The target is a demethylase from Bacteroidales.

Target sequence: MAKVYENKKGFKVIQATRGEMICALSEYGCVGICDSCGSSNCQDGFYIAVLNRWYCSDCFHKWYARAKRYASDEYVENKNFELYKAVLGIY

Starting nanobody (VHH), numbered sequentially along the chain: EVQLVESGGGLVQPGRSLTLSCAASGSDVKHKLFGWYRQAPGKQRELVAAIGSRGPAYADSVKGRFTISRDNAKNSIYLQMNSLRPEDTALYYCARLELRESDYDYWGQGTQVTVSS

Predicted structure:
């Protein structure tokens, strides 16, 4: 089941498998590939609201290591996060 | 081109009900994701409810009070708002949402809801 991923940097992130993304979102253009590396073989991953992208676990952790939060991104991040929580059925 | 026209806003007393309508043209409401958003003065626009092929979803602040629905024959999206509170006062927008590319969202002009004694 997809769930909010708590992290020390405070990014709005949803942990969701490839299958969970396809199941909920295929009609809206989700094709179950990592938006960073293009692989369709990764089963575990994370939706990153500030990017509006789903990354496989490896690509997520590489991005997370370098990522910084900026106040100017908060609106877009929160908008994306709230919509994806709603569509994925997360409360 | 997609066009969305909201209607049904107005001034109502706390505890009363309103139904908002969103008439869509240039887009089928059956196979796309639609949402109602609202923006109060001085605040950012926020999601109220969304409806897609898998049914409705709601923001926590309106759950149990508001109902989103669609009528495929009339190509329209509705928001039934019950038990209205002054905090629900806002300009309400209908949107057709492109989950993967939010720059391609389509928005209506909005309809004002004012909840006041």
């Amino acid at each position: 089941m997809a769930k909010v991923y708590e992290n020390k940097k405070g990014f709005k992130v949803i942990q969701a498998t490839r299958g969970e993304m396809i199941c909920a979102l295929s009609e809206y253009g989700c094709v179950g590939i990592c938006d960073s590396c293009g692989s369709s073989n990764c089963q575990d991953g994370f939706y990153i609201a500030v990017l509006n992208r789903w990354y496989c676990s490896d690509c997520f952790h590489k991005w997370y290591a370098r990522a910084k939060r900026y106040a100017s991104d908060e609106y877009v991040e929160n908008k994306n996060f709230e919509l994806y929580k709603a569509v994925l059925g997360i409360y | 081109e997609v066009q969305l026209v909201e209607s049904g806003g107005g001034l109502v007393q706390p505890g009363r009900s309103l139904t908002l309508s969103c008439a869509a043209s240039g887009s089928d409401v059956k196979h796309k994701l639609f949402g109602w958003y609202r923006q109060a003065p001085g605040k950012q626009r926020e999601l109220v409810a969304a409806i897609g092929s898998r049914g409705p979803a709601y923001a926590d602040s309106v759950k149990g009070r508001f109902t989103i629905s669609r009528d495929n024959a009339k190509n329209s999206i509705y928001l039934q708002m019950n038990s209205l509170r002054p905090e629900d006062t806002a300009l309400y927008y209908c949107a057709r949402l492109e989950l993967r590319e939010s720059d391609y969202d389509y928005w209506g002009q909005g309809t004002q809801v004012t909840v006041s004694s």

All structures and changes in binding described here are computed predictions, not laboratory measurements.

The first variant, G52S, changes a CDR2 glycine that only grazes target Y28. With this change, binding should strengthen. The serine rests against Y28, probably filling space that glycine leaves empty. This variant becomes the parent, the design on which further changes are made.

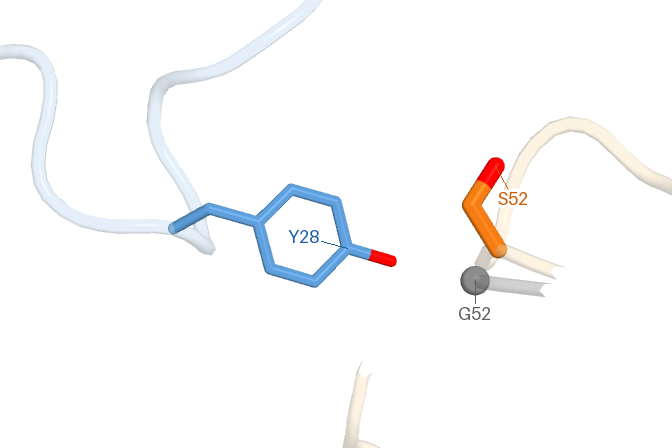
G52S beside target Y28, with the old side chain in gray, the new one in orange and target residues in blue. In every panel, a dashed line is a polar contact in that particular model; a bond that most other predictions lack is treated as absent in the text.

L97N puts a polar amide in place of a CDR3 leucine that lies against target L83. The change is predicted to harm binding and is dropped. Asparagine still meets L83, while binder S52 and S53 lose their contacts with target Y28. Poorer hydrophobic cover of L83 in this pose, or the shift in CDR2, may be responsible.

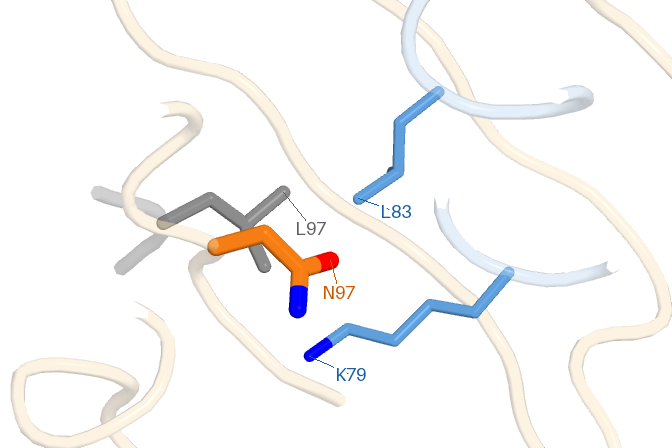
L97N with target K79 and L83.

A57S adds a hydroxyl to a CDR2 alanine that touches target A86 and Y91. The variant shows essentially unchanged binding in the model, so the parent stays. Serine keeps both contacts and hydrogen-bonds to the A86 backbone, perhaps only repaying the cost of taking its hydroxyl out of water.

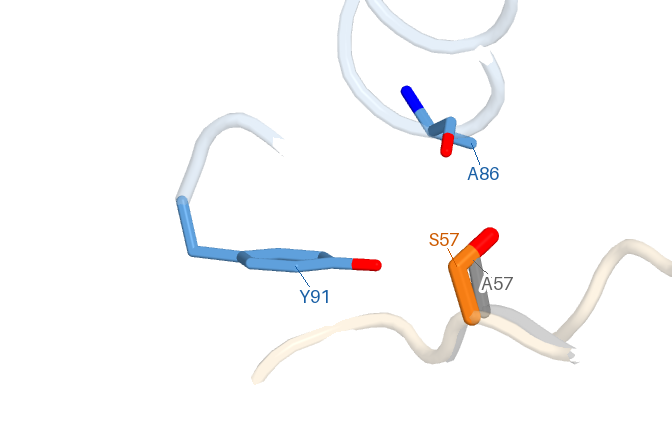
A57S with target A86 and Y91.

P56T replaces a CDR2 proline that has no stable contact with the target. The variant is expected to bind less strongly and is set aside. Threonine only brushes target A86, I90 and Y91, and binder S53 loses its hydrogen bonds to target E27 and Y28. Removing the proline may let the loop shift, at a cost that new bonds elsewhere do not cover.

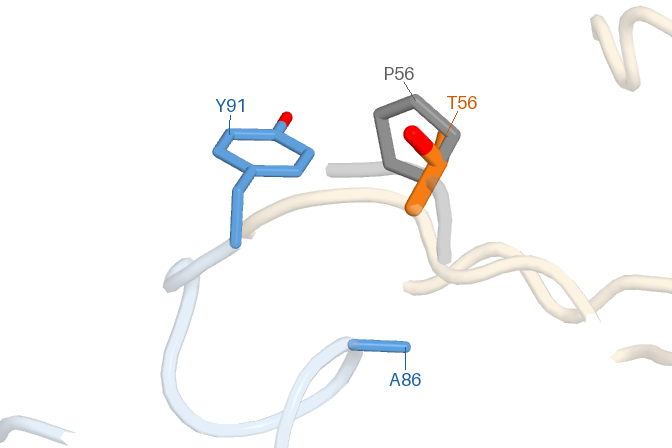
P56T with target A86 and Y91, the old binder superimposed on the new pose.

S52A/S53N/A57S/R100K alters two loops. In the parent, S52 touches target Y28, S53 bonds to E27 and Y28, and A57 meets A86 and Y91. Binder R100 lies against target G29, with a salt bridge to D35 and a backbone hydrogen bond to target N52. When these changes are applied, binding should weaken, and they are not kept. N53 preserves the serine's bonds and S57 bonds to target E82, but K100 contacts only target C30, and the salt bridge from binder D105 to target K79 disappears. The lost charge pairs may matter, though no single change can be blamed.

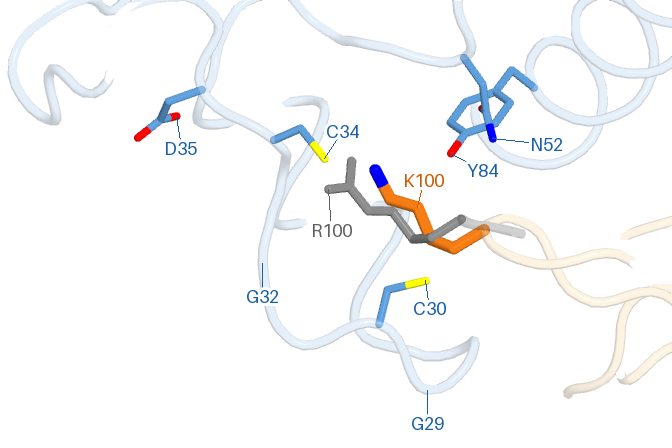
R100K with target G29, C30, D35, N52 and nearby residues.

H31K/P56T/A57S/L97N joins three earlier changes with one at CDR1 H31, which grazes target Y28. Binder P56 has no lasting partner, A57 touches target A86 and Y91, and L97 touches L83. The combination is predicted to benefit binding and becomes the parent. S57 now hydrogen-bonds to both the side chain and backbone of target E82. The framework also gains contacts, Y37 with target K79, and R45 and E46 with target Y75, while S53 releases E27 and Y28. The binder seems to settle differently along the target helix. None of the three earlier changes helps alone, and H31K is untested alone, so the credit belongs to the set.

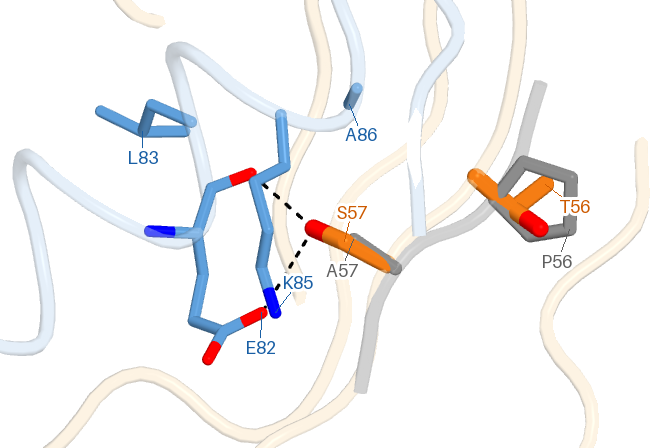
A57S and P56T with target E82, L83, K85 and A86, the old binder superimposed on the new pose.

S53H/R54F puts two rings into CDR2. Binder S53 now just skims target E27, whereas R54 bonds to the backbone of target C23 and A24 and leans on A24 and V87. The variant shows reduced predicted binding and is dropped. H53 makes a backbone hydrogen bond to target Y28, and F54 lies against Y28 and V87. These gains probably do not replace the arginine's hydrogen bonds, which a phenyl ring cannot donate.

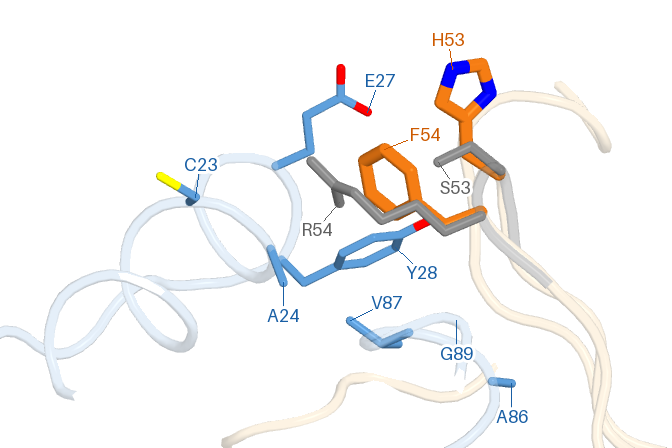
S53H/R54F with target residues including C23, A24, Y28 and V87.

E98S removes a CDR3 charge that has no consistent partner on the target. The variant is expected to bind about as strongly as the parent, which is retained. Serine finds no partner either. Binder R100 gains contact with target Y28 and loses its salt bridge to D35, suggesting that this bridge is dispensable here.

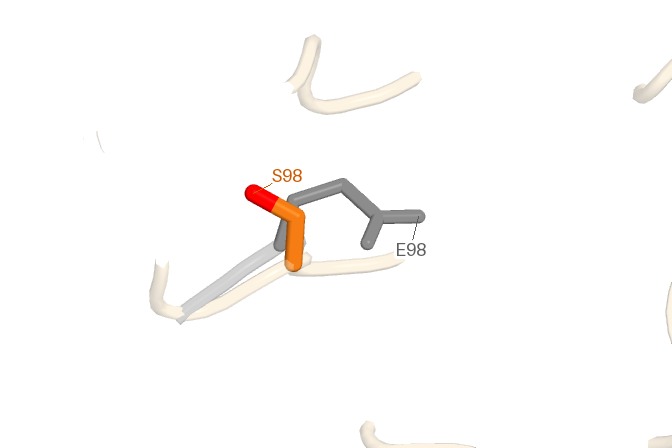
E98S, with no target residue near enough to be drawn.

K31F/R54E/G55F/Y58T changes two lightly engaged residues, K31 near target E27 and Y28, and Y58 near E82. It also replaces R54, bonded to the target backbone at C23 and A24, and G55, bonded backbone to backbone with target A86. With these changes, binding should weaken, so the parent stands. E54 has no stable contact, and F55 meets target L88 and G89 in place of the A86 bond. Glutamate cannot donate hydrogen bonds to backbone carbonyls, which is one plausible cause among the four changes.

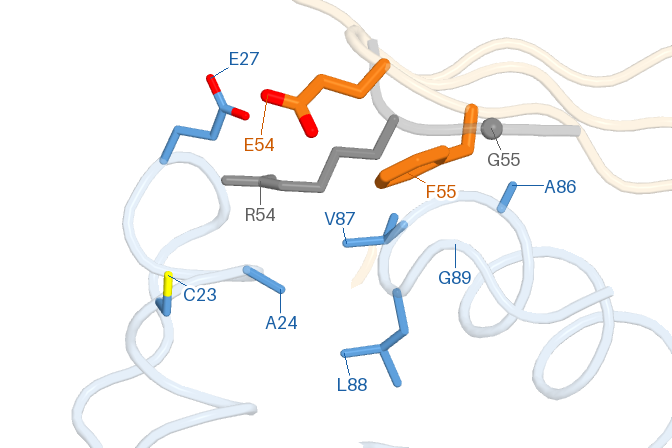
R54E and G55F with target residues including C23, A24, A86, L88 and G89.

A50V/T56F enlarges two CDR2 residues: A50, which sits against target L83, and T56, which brushes A86 and I90. The pair is predicted to be very harmful and is discarded. V50 reaches target E82 as well as L83, and F56 meets Y91, but binder L33 loses its packing against target Y28, and R45 and E46 lose Y75. Added bulk at either position may push the binder out of place.

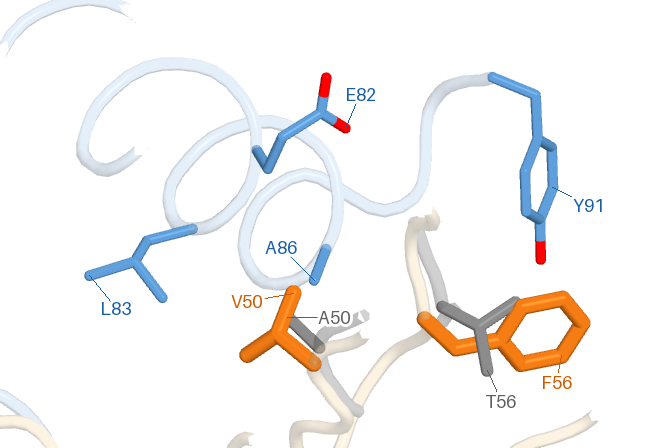
A50V/T56F with target E82, L83, A86 and Y91.

N97I returns a hydrophobic side chain to the position where asparagine touches target L83. The variant shows greatly reduced binding in the model and is not kept. Isoleucine still meets L83, but binder Y37 loses target K79 and L47 loses E82. Since leucine is favored over asparagine in an earlier parent, polarity alone cannot explain this. Isoleucine's branching near the backbone may fit the present pose poorly.

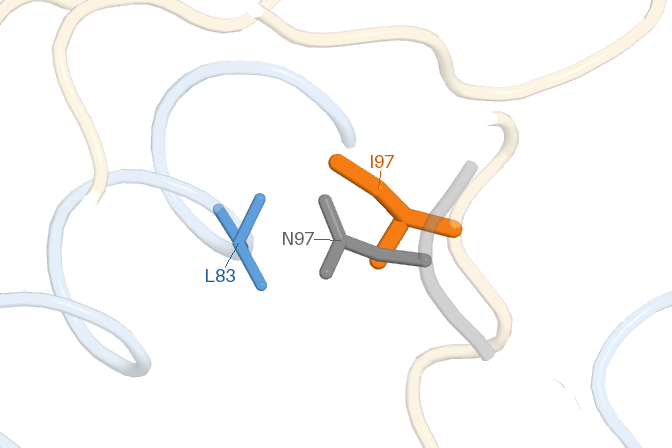
N97I with target L83.

L33E puts a charge in place of a CDR1 leucine nestled among target Y28, L83 and V87. The variant is expected to bind far less strongly and is dropped. No reliable pose emerges, so its contacts are unknown. The likely difficulty is burying a carboxylate against a hydrophobic patch.

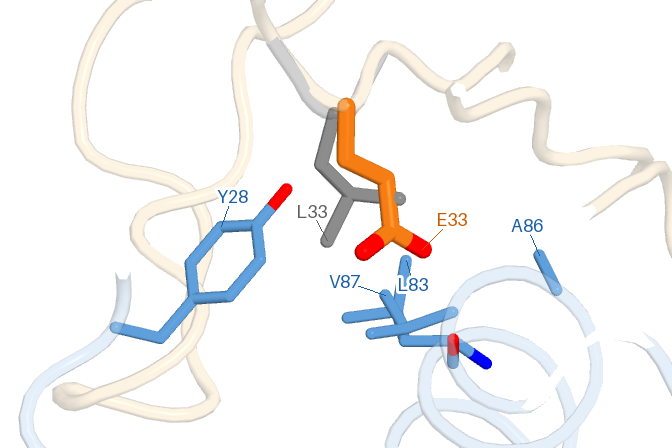
L33E superimposed on the earlier design's pose, with target Y28, L83, A86 and V87.

A50L enlarges just the alanine that faces target L83. When it is applied, binding should weaken sharply, so alanine stays. Leucine touches target E82, L83 and A86, but binder E46 loses target Y75, L47 loses K79, and CDR1 rearranges its contacts with Y28. This suggests that extra bulk at position 50 disturbs the surrounding interface.

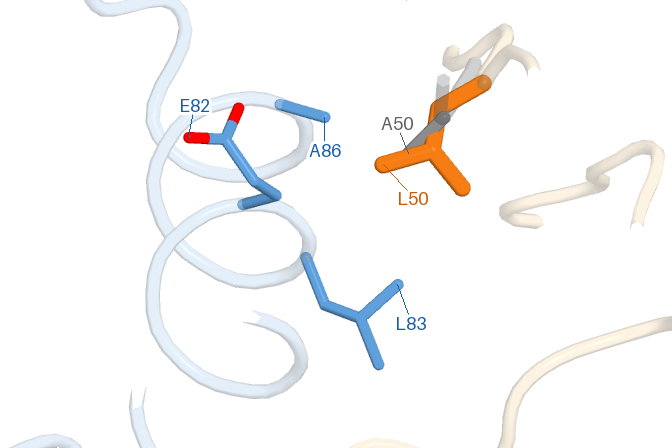
A50L with target E82, L83 and A86.

L33V/S52I/A59H/N97K spans all three loops. Binder L33 contacts target Y28, L83 and V87, while S52 bonds to the A86 backbone and touches V87. Binder A59 skims target E82, and N97 meets L83. The set is predicted to be very damaging and is discarded. The variant cannot be placed on the target with confidence, so contacts offer no explanation, although losing the serine hydroxyl or bringing a charge beside L83 could contribute.

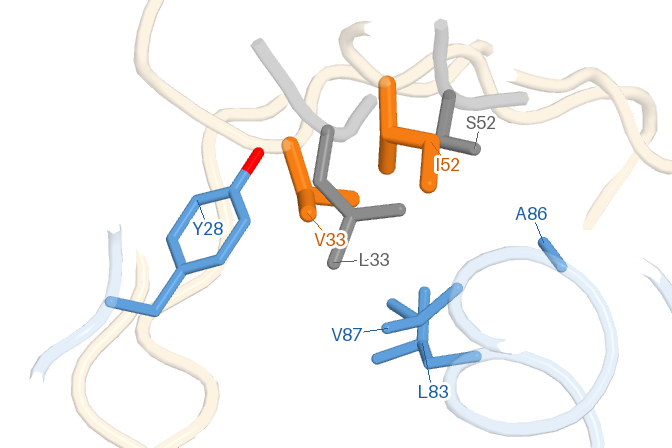
L33V and S52I with target Y28, L83, A86 and V87.

L33I/S53Y/R54T/L99I revisits L33 on the hydrophobic patch, S53 near target E27, and R54 at the C23 and A24 backbone. It also changes CDR3 L99, which lies against target Y28, L83, Y84 and V87 and makes a backbone hydrogen bond to target N52. The variant shows reduced computed binding, and the parent stays. I99 keeps those contacts and adds target L25, but I33 loses L83, and T54 bonds to the V87 backbone instead of C23 and A24. Altered reach at 33 or 54 may be the cause, though neither is isolated.

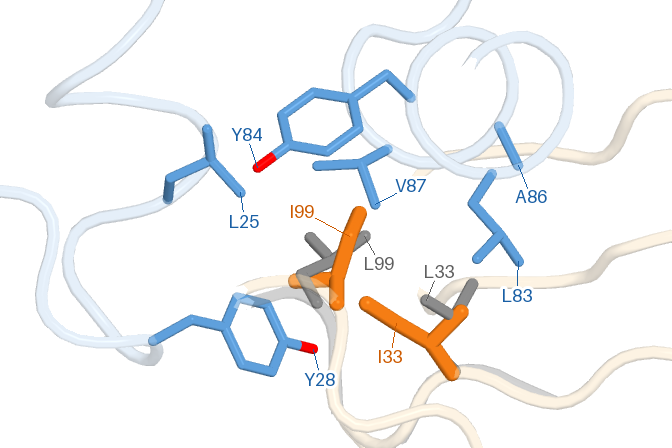
L33I and L99I with target L25, Y28, L83, Y84, A86 and V87.

E98S/S102P changes two CDR3 residues: E98, which has no stable target contact, and S102, which grazes target K79. The variant is expected to bind more strongly, and both changes are kept. S98 only brushes target Y28, P102 still grazes K79, and binder R100 loses its salt bridge to target D35, so the contacts do not explain the gain. Because E98S alone is neutral in the same parent, proline may help by stiffening the loop, either by itself or together with S98.

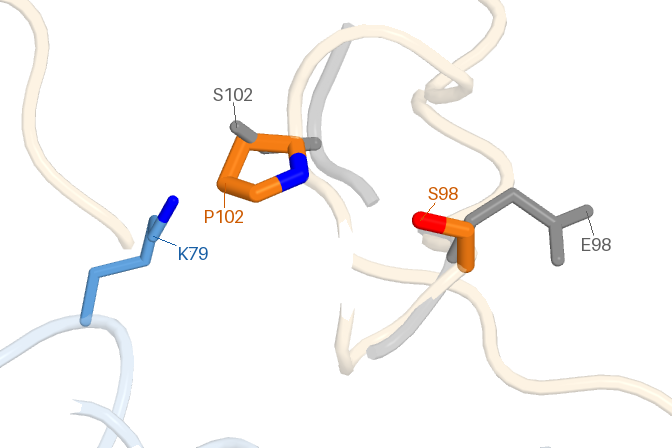
E98S/S102P with target K79.

The best design overall is H31K/G52S/P56T/A57S/L97N/E98S/S102P, with a confidently modelled interface and far better predicted binding than the start.

Final sequence: EVQLVESGGGLVQPGRSLTLSCAASGSDVKKKLFGWYRQAPGKQRELVAAISSRGTSYADSVKGRFTISRDNAKNSIYLQMNSLRPEDTALYYCARNSLREPDYDYWGQGTQVTVSS

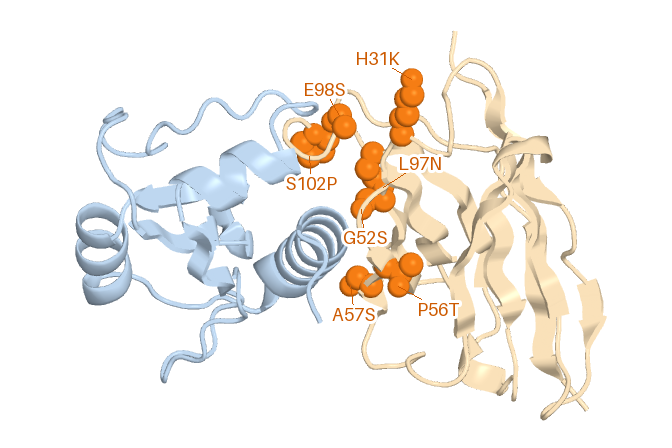
The final complex, with the target in pale blue, the binder in pale orange and side chains that differ from the start as orange spheres.

The predictions favor a binder that covers the target's hydrophobic patch of Y28, L83, Y84 and V87 with leucines at 33 and 99, beside a small alanine at 50. Around that core they favor hydrogen bonds from CDR2: S52 and G55 to the backbone of target A86, R54 to the nearby target backbone, and S57 to target E82. Framework Y37, Q44, E46 and L47 extend the interface along the target helix from Y75 to L83. T56 and N97 are favored only in combination with K31 and S57, and P102 is supported alongside S98.

The changes to avoid are a negative charge at 33, added bulk at 50 and isoleucine at 97. Replacing R54 also looks risky, though it is only tried alongside other changes. Extra contacts at one position are a poor guide, since several of the largest predicted losses coincide with the framework giving up contacts along that helix.